Editing an antibody Fv against prophage pi2 protein 38

The binder covers a mostly helical surface of prophage pi2 protein 38, where acidic and neutral polar side chains mix with leucines and alanines, and a few loop residues complete the site. It is an antibody Fv with a heavy chain (HC) and a light chain (LC). All structures here come from models, and the effects on binding are predicted from those interfaces rather than measured.

Target sequence: MKLSEFAAVMNELGIPCRYRQFRKGEKPKPPYAVYYQDGEDNLNADNEAYHTIKSVTVELITDKKNEALEDTLKSLFNQNKLFFEFSDEMYIESEGLYQVIYDVSLI

Starting Fv: VH: QVELVQSGAEVKKPGESLKISCKGSGYNSNHHNIGWVRQAPGKGLEWMGIILMVMLNTRYSPSFQGQVTISADKSISTAYLQWSSLKASDTAMYYCATRYVGRKYLDYWGQGTLVTVSS VL: DIALTQPASVSGSPGQSITISCTGTSSDPRLIDYISWYQQHPGKAPKLMIYDVSNRPSGVSNRFSGSKSGNTASLTISGLQAEDEADYYCSSLEKSTLETVFGGGTKLTVL

Backbone model:
Amino acid sequence: MKLSEFAAVMNELGIPCRYRQFRKGEKPKPPYAVYYQDGEDNLNADNEAYHTIKSVTVELITDKKNEALEDTLKSLFNQNKLFFEFSDEMYIESEGLYQVIYDVSLI
Amino acid sequence: QVELVQSGAEVKKPGESLKISCKGSGYNSNHHNIGWVRQAPGKGLEWMGIILMVMLNTRYSPSFQGQVTISADKSISTAYLQWSSLKASDTAMYYCATRYVGRKYLDYWGQGTLVTVSS
Amino acid sequence: DIALTQPASVSGSPGQSITISCTGTSSDPRLIDYISWYQQHPGKAPKLMIYDVSNRPSGVSNRFSGSKSGNTASLTISGLQAEDEADYYCSSLEKSTLETVFGGGTKLTVL
Repeated sequence: MKLSEFAAVMNELGIPCRYRQFRKGEKPKPPYAVYYQDGEDNLNADNEAYHTIKSVTVELITDKKNEALEDTLKSLFNQNKLFFEFSDEMYIESEGLYQVIYDVSLI
Repeated sequence: QVELVQSGAEVKKPGESLKISCKGSGYNSNHHNIGWVRQAPGKGLEWMGIILMVMLNTRYSPSFQGQVTISADKSISTAYLQWSSLKASDTAMYYCATRYVGRKYLDYWGQGTLVTVSS
Repeated sequence: DIALTQPASVSGSPGQSITISCTGTSSDPRLIDYISWYQQHPGKAPKLMIYDVSNRPSGVSNRFSGSKSGNTASLTISGLQAEDEADYYCSSLEKSTLETVFGGGTKLTVL
């Protein structure tokens, strides 16, 4: 799956969503999401890469814990047959925001 | 079992307002988005738009942007389609239907609401 | 710019097989990969018959099958019965806008 195709999947969530970061002055009110490629694994056969797997980090930003939105995002991944793992949850004290992080594999 | 029950048939005059409803049951409302489909008499199906239920935001077909308002009340599992000023060309059958988040098809349909607009 | 083209009508005799085509005219080549088919009897709501090209929902007869080749999806009805006489719509989702797209519909007549 190309990153442009993954962008379309994220758009189905219906909240503001951008690659890596929002432009300065365009940061929306929560909830919003960002995603970025942070790795790439090659499954090699013989003398060339046989398969390329993109590692994409997805960050869901909310102003309070929102399990309904998290469950909807996971359902969206499942319906598009995307492997994902919960990575971490952080509370950003200075912003008053929750950050929920998923690792998603694009094959 | 998912069920969508729409409000009854309406007979209106041009210029009148109208709000029709679609009440859902048997599903998690956050994952079943509600779309609206128009079918003019003897004509095909036309996509109007959808409300994404988790955050209650809407996406309209360009042909219907600014012509109708799609909304919902999650506390009673009900979506709405409304006009501020009806036209005779709004005479049609209106269906609500569910699209599960991440799916590409409409799996459950309401029975339809016939709206007739005439002088 | 986004269209699904269907024949206006098709006909067949009881017991025959018929095929209804749905041809895509979109810049998104994946439009045909997500074709669904709806059956609509007069005065009734549409019913989902096929999703994601070839999958049948529970309760839909195995006489209904879906396939694709190139930029064309097909609904095939085998063992045609009088109750199959209805309008049939193909449909898909435009991912960038989240719009559902419908074909123009095909009236199936059973002679």

Numbering is sequential along each chain. At the start, the third HC loop meets target E12, T72, S75, L76, Q79 and N80, while the second reaches target N11, G14, P31, L69 and T72. The LC covers target E5, A8, N11 and E12. Each candidate is compared with the parent sequence, meaning the best design so far.

1. What does HC N30F + N57S + R59S do? The calculation has no clear preference, so the parent sequence stays. HC F30 rests against target A68, and serine at HC 57 preserves the hydrogen bond to the target G14 backbone. HC M55 also gains contact with target I15, and LC K95 a salt bridge to target E5. Offsetting this, perhaps, the hydrogen bonds from HC R59 to target N11 and from HC Y100 to target S75 disappear.

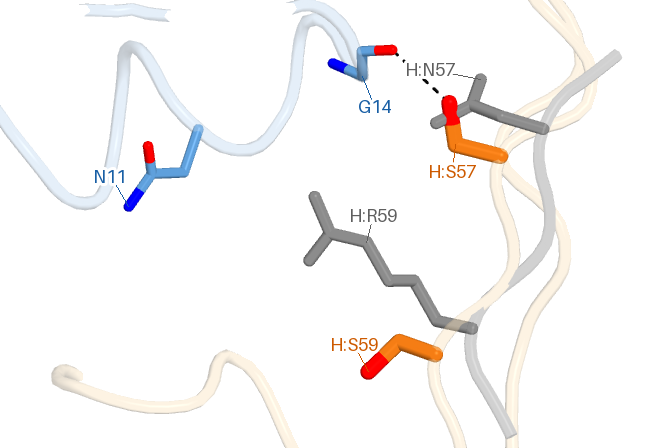
HC N57S + R59S beside target N11 and G14, with old side chains in gray, new ones in orange and target residues in blue. Throughout, dashed lines are the polar contacts of just the one model drawn; the discussion ignores those that don't recur across predictions.

2. How does HC Y100A + V101K + LC L98V fare? It is strongly disfavored by the calculation. In the parent sequence, HC Y100 hydrogen-bonds to target S75, HC V101 lies against target T72 and L76, and LC L98 against target E12. The candidate cannot be placed reliably, so its contacts are unknown. Removing a ring and putting a charge beside a leucine are both plausible costs.

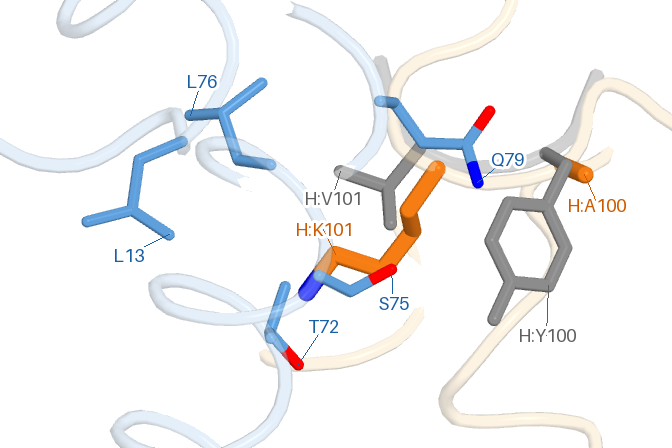
HC V101K + Y100A laid onto the parent pose, with target T72, S75, L76 and Q79.

3. What follows from HC L52Y + R59I? This candidate is expected to be a weaker binder. Tyrosine covers target E12 and G14, which leucine only grazes, and HC M55 reaches target I15. However, isoleucine cannot replace arginine's hydrogen bond to target N11, and HC N57 loses its bond to the target G14 backbone. The added packing apparently fails to repay those polar losses.

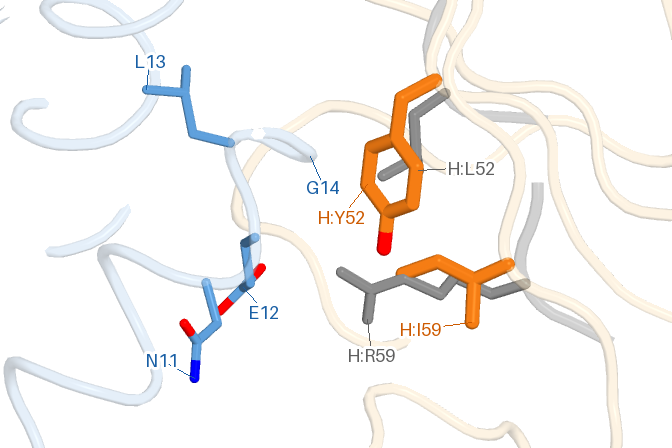
HC L52Y + R59I near target N11, E12, L13 and G14.

4. What is the effect of HC H32N + LC L93F? The pair is expected to enhance affinity and is carried forward. Leucine at LC 93 has no lasting contact, whereas the larger phenylalanine reaches target E12, whose methylene groups offer a surface for a ring. Neither residue at HC 32 engages the target steadily. The new packing is a plausible explanation, though the edits are not tested separately.

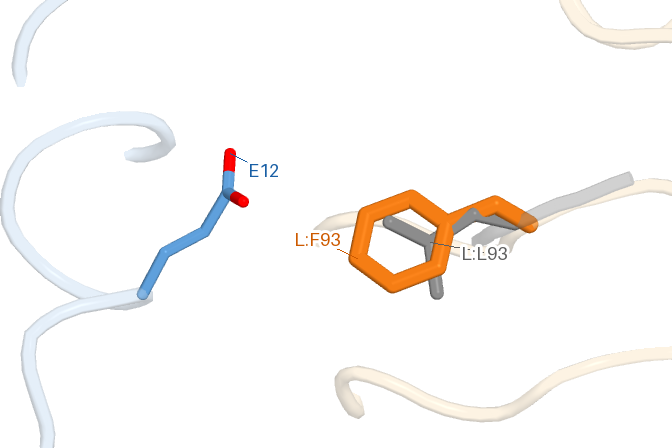
LC L93F next to target E12.

5. Does HC H31Y + LC R30G + K95E shift the prediction? Expected affinity is about the same, and the parent sequence is kept. Tyrosine at HC 31 retains histidine's contacts with target T72 and S75 and extends to D71. Meanwhile, LC 30 gives up its salt bridge to target E5, and LC 95 loosens against target A8. Gains and losses may cancel.

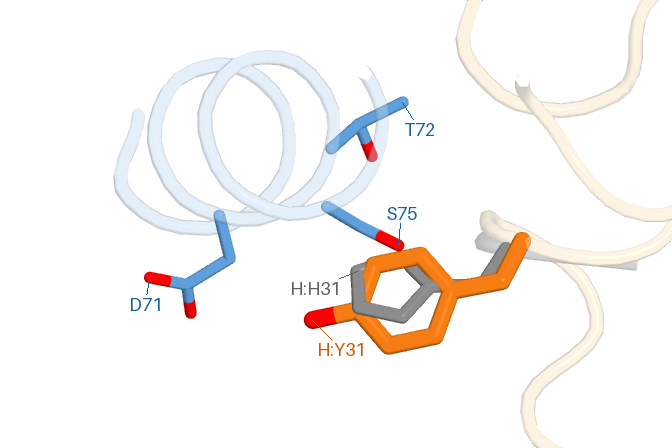
HC H31Y with target D71, T72 and S75.

6. What happens with HC G102L + R103N? A much weaker binder is expected, and no dependable binding geometry emerges. In the parent sequence, HC G102 skims target E12, L76, Q79 and N80, while HC R103 lies along target Q79 and hydrogen-bonds to it. Leucine may not fit where glycine does, and asparagine may be too short to stand in for arginine.

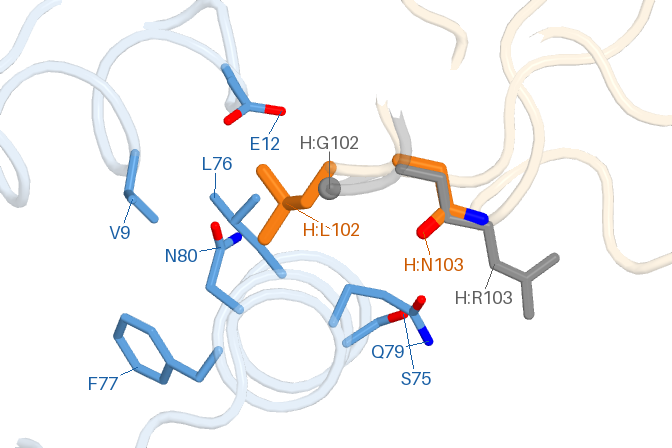
HC G102L + R103N laid onto the parent pose, with target E12, L76, Q79 and N80.

7. How does the calculation treat HC Y100R + G102D + LC R30E? It disfavors the candidate heavily and leaves its placement uncertain. The edits replace the tyrosine bonded to target S75, put an acid near target E12, and reverse the charge that pairs with target E5. Repulsion from these glutamates is a reasonable guess, as is crowding at HC 102.

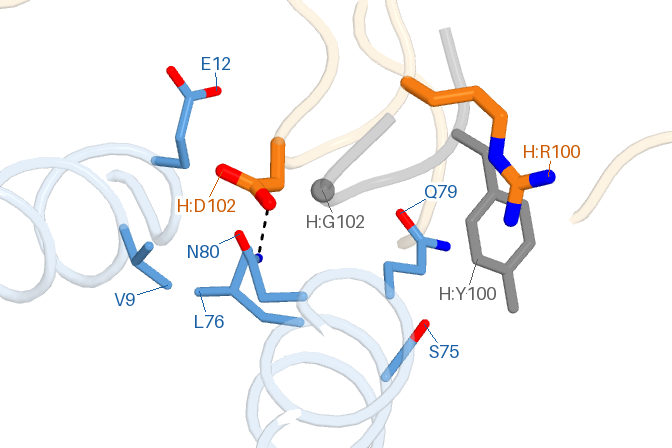
HC G102D + Y100R among target E12, S75, L76, Q79 and N80.

8. What about LC S96T + L98E? These edits are expected to reduce affinity sharply. LC 96 loses its faint contact with target N11. At LC 98, a leucine resting on target E12 becomes a glutamate that only brushes target A8, N11 and E12. Exchanging nonpolar packing for a like charge beside that glutamate probably contributes.

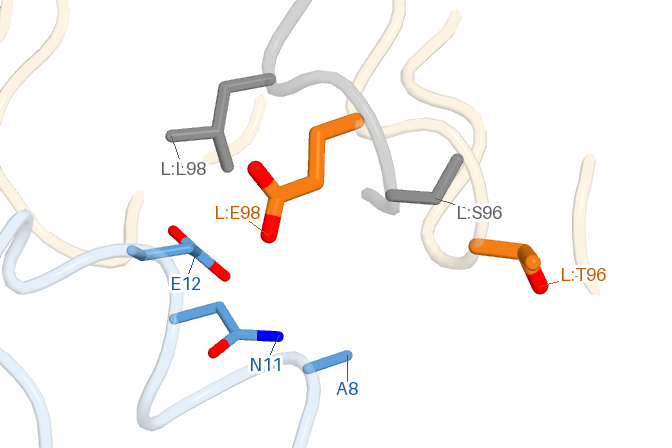
LC L98E + S96T alongside target A8, N11 and E12.

9. Where does HC R103W + LC F93Y lead? The candidate is strongly disfavored by the calculation, with no trustworthy model of the complex. Tryptophan replaces the flexible arginine bonded to target Q79, and tyrosine adds a hydroxyl to the ring against target E12. Either could fit poorly, but there are no reliable new contacts to tell which.

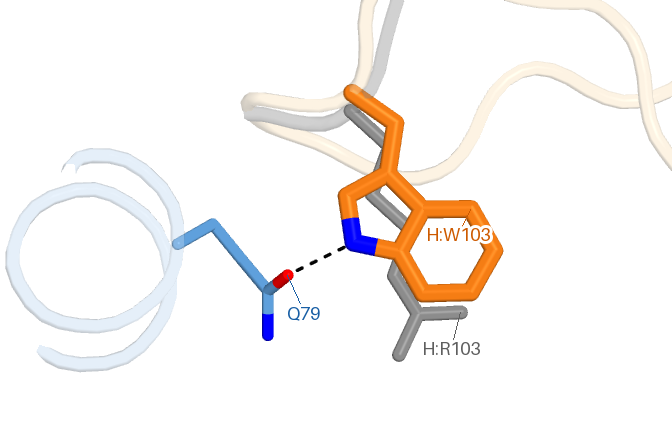
HC R103W beside target Q79.

10. How does HC V101Y + G102Y + LC F93L compare? It is expected to be a far weaker binder, and its position on the target is unresolved. Large rings replace the compact valine on target T72 and L76 and the neighboring glycine, which suggests overcrowding. The LC edit also takes away the phenylalanine that reaches target E12.

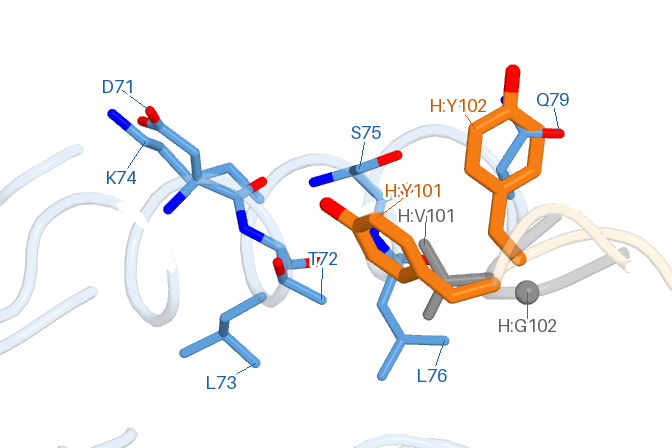
HC V101Y + G102Y laid onto the parent pose, with target T72, S75, L76 and Q79.

11. What comes of HC Y100R + LC K95L + S96V? The combination is expected to reduce affinity. Arginine keeps the hydrogen bond to target S75 but lacks tyrosine's packing against target Q79, and HC V54 slips off target T72. LC L95 still meets target A8, LC V96 gains a backbone hydrogen bond to target N11, and HC L52 gains contact with target G14. The lost packing seems to outweigh these additions.

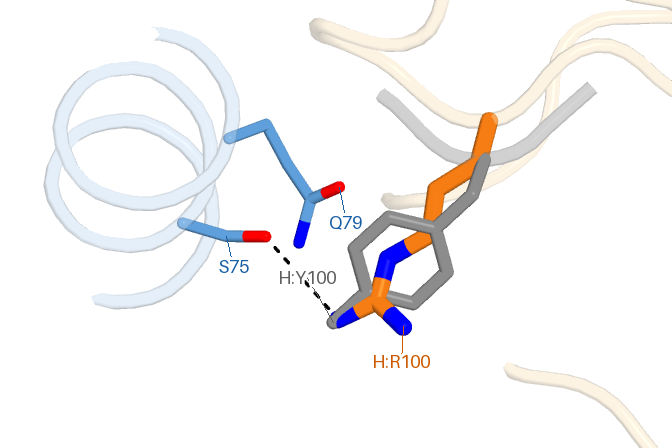
HC Y100R with target S75 and Q79.

12. What is predicted for HC L52H + Y100F + G102L? A large reduction in affinity is expected, without a credible bound arrangement. Phenylalanine lacks the hydroxyl that lets tyrosine's side chain bond to target S75, and histidine replaces a leucine in light contact with target E12, L13 and G14. HC G102L recurs from candidate 6, adding to the suspicion that this position has little room.

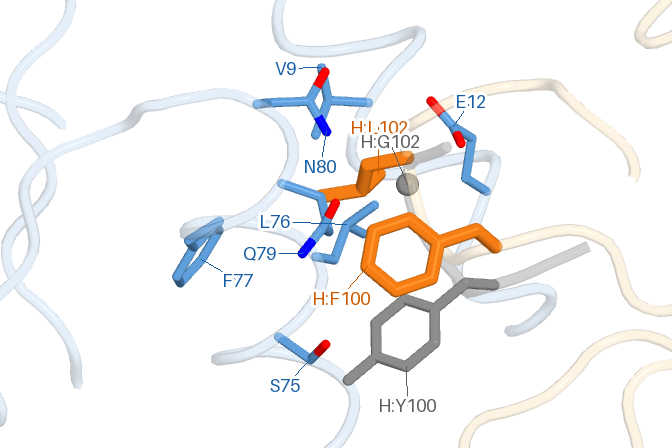
HC G102L + Y100F laid onto the parent pose, with target E12, S75, L76 and Q79.

13. How does LC K95V + S96L fare? It is favored by the calculation and becomes the parent sequence. Valine keeps lysine's packing against target A8 and adds a backbone hydrogen bond to target N11. LC 96 goes from grazing that asparagine to making a backbone bond with it too, although LC R30 loses its salt bridge to target E5. The new side chains may help by settling the loop's main chain against the helix.

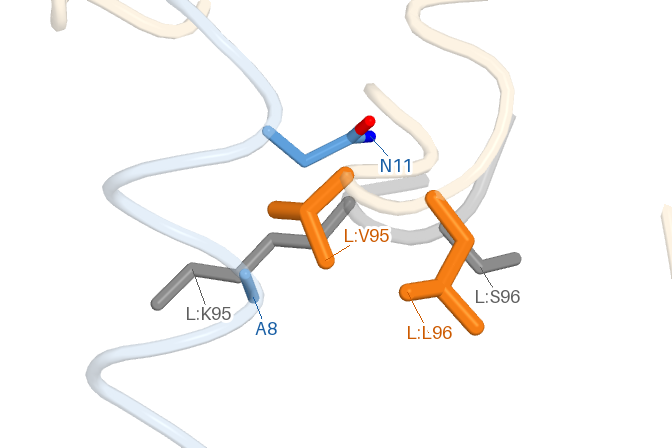
LC K95V + S96L near target A8 and N11.

14. What does HC M55E + LC D33N + E94D do? This candidate is expected to be a stronger binder, and all three edits are carried forward. Methionine at HC 55 touches target P31 and L69. Glutamate keeps the proline contact, gives up the leucine and hydrogen-bonds to target N66, whose amide is a natural partner for a carboxylate. That bond may explain the gain, although the LC positions, with no steady contact before or after, could act indirectly.

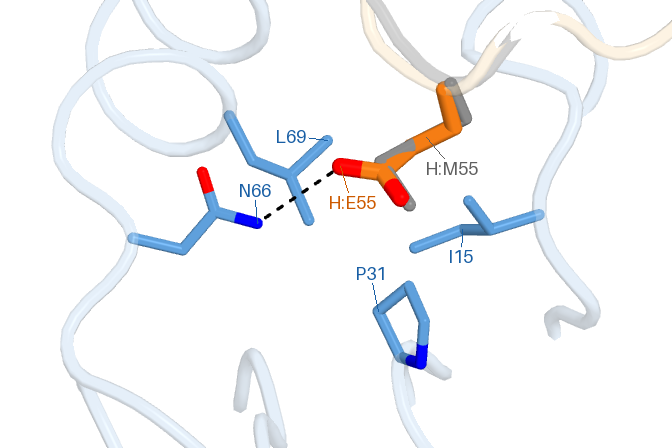
HC M55E among target I15, P31, N66 and L69.

15. What happens with HC Y100K + V101L + R103G? The calculation disfavors it by a wide margin. Leucine extends valine's footprint to target E12 and S75, but HC 100 and 103 lose their respective hydrogen bonds to target S75 and Q79, along with their packing against the latter. HC K104 also loses its salt bridge to target E12, and HC V54 its contact with target A68. Broader nonpolar contact appears a poor substitute for this polar network.

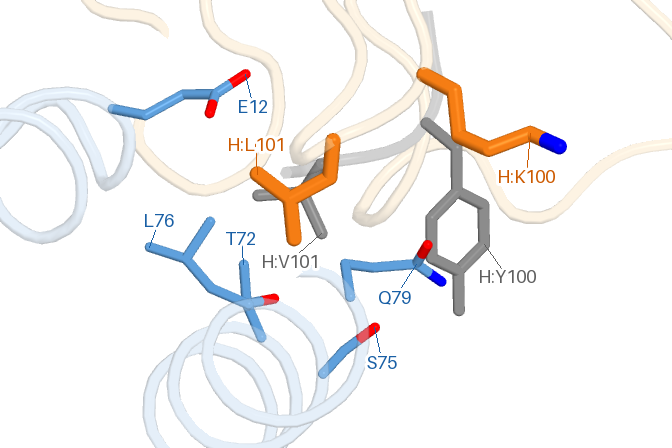
HC V101L + Y100K with target E12, T72, S75, L76 and Q79.

16. What is the effect of LC P29V + E99Y? Affinity is expected to be essentially unchanged, so the parent sequence stands. Neither position holds a contact with the target before or after, which may be why such different side chains matter so little.

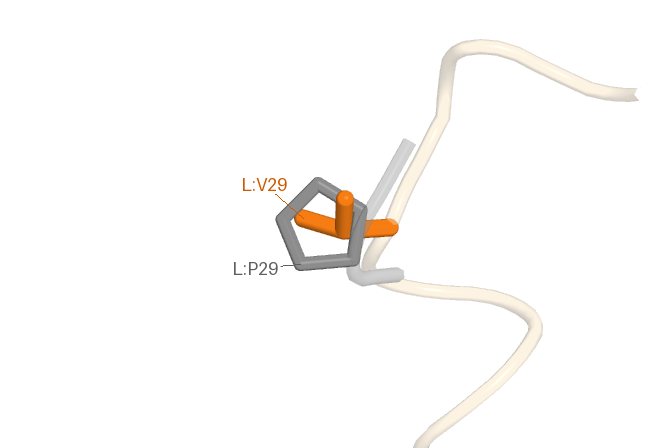
LC P29V, with no target residue close enough to draw.

17. How does HC K104Y + LC V95T compare? It is expected to be a weaker binder. Tyrosine touches target E12 and hydrogen-bonds to it, but cannot supply lysine's salt bridge. Threonine at LC 95 loses valine's firm contact with target A8 and its backbone bond to target N11, while HC V101 leaves target L76. Both the missing charge pair and the looser fit may contribute.

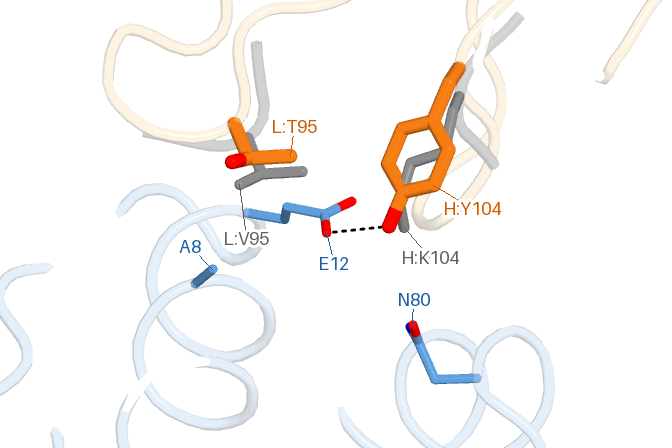
HC K104Y + LC V95T beside target A8, E12 and N80.

The best design overall is candidate 14, which carries HC H32N + M55E and LC D33N + L93F + E94D + K95V + S96L. It is expected to be a much stronger binder than the starting Fv, and its interface is predicted with confidence.

Final Fv: VH: QVELVQSGAEVKKPGESLKISCKGSGYNSNHNNIGWVRQAPGKGLEWMGIILMVELNTRYSPSFQGQVTISADKSISTAYLQWSSLKASDTAMYYCATRYVGRKYLDYWGQGTLVTVSS VL: DIALTQPASVSGSPGQSITISCTGTSSDPRLINYISWYQQHPGKAPKLMIYDVSNRPSGVSNRFSGSKSGNTASLTISGLQAEDEADYYCSSFDVLTLETVFGGGTKLTVL

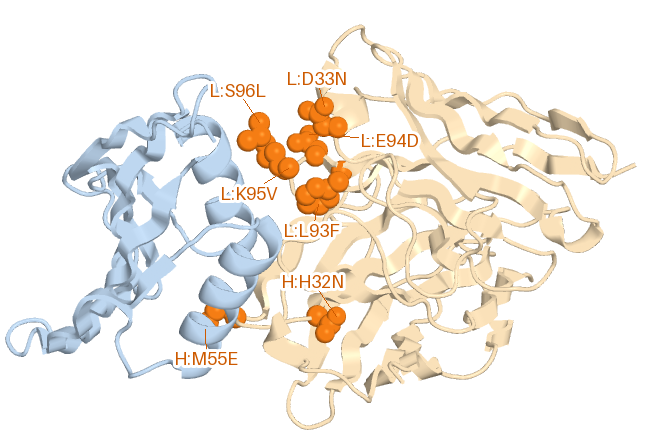
The whole final complex, with the target in pale blue, the binder in pale orange and side chains that differ from the start as orange spheres.

What, then, does this target want from a binder? Since every candidate combines edits, preferences at single positions are inferences. The predictions favor an intact third HC loop: a tyrosine at HC 100 that both bonds to target S75 and covers Q79, a compact valine at HC 101 against target T72 and L76, and glycine at HC 102. Long basic side chains follow, with HC R103 bonded to target Q79 and HC K104 paired with target E12. Every candidate that edits this stretch is disfavored.

Around that core, the predictions favor nonpolar side chains in the third LC loop, with LC V95 on target A8, LC L98 on target E12, and backbone bonds from LC V95 and L96 to target N11. Phenylalanine at LC 93 arrives in a favored candidate, though its contact with target E12 is not among the steady ones in the final model. HC H31 rests on target T72 and S75, and the small, hydrophobic HC V54 on target A68, L69 and T72. The target's loops suit polar partners, with HC E55 bonding to target N66 and HC R59 now to the target G14 backbone.

The calculations argue against bulk at HC 101 and 102, acidic side chains near target E12, and extra packing bought at the price of the central hydrogen bonds and salt bridge.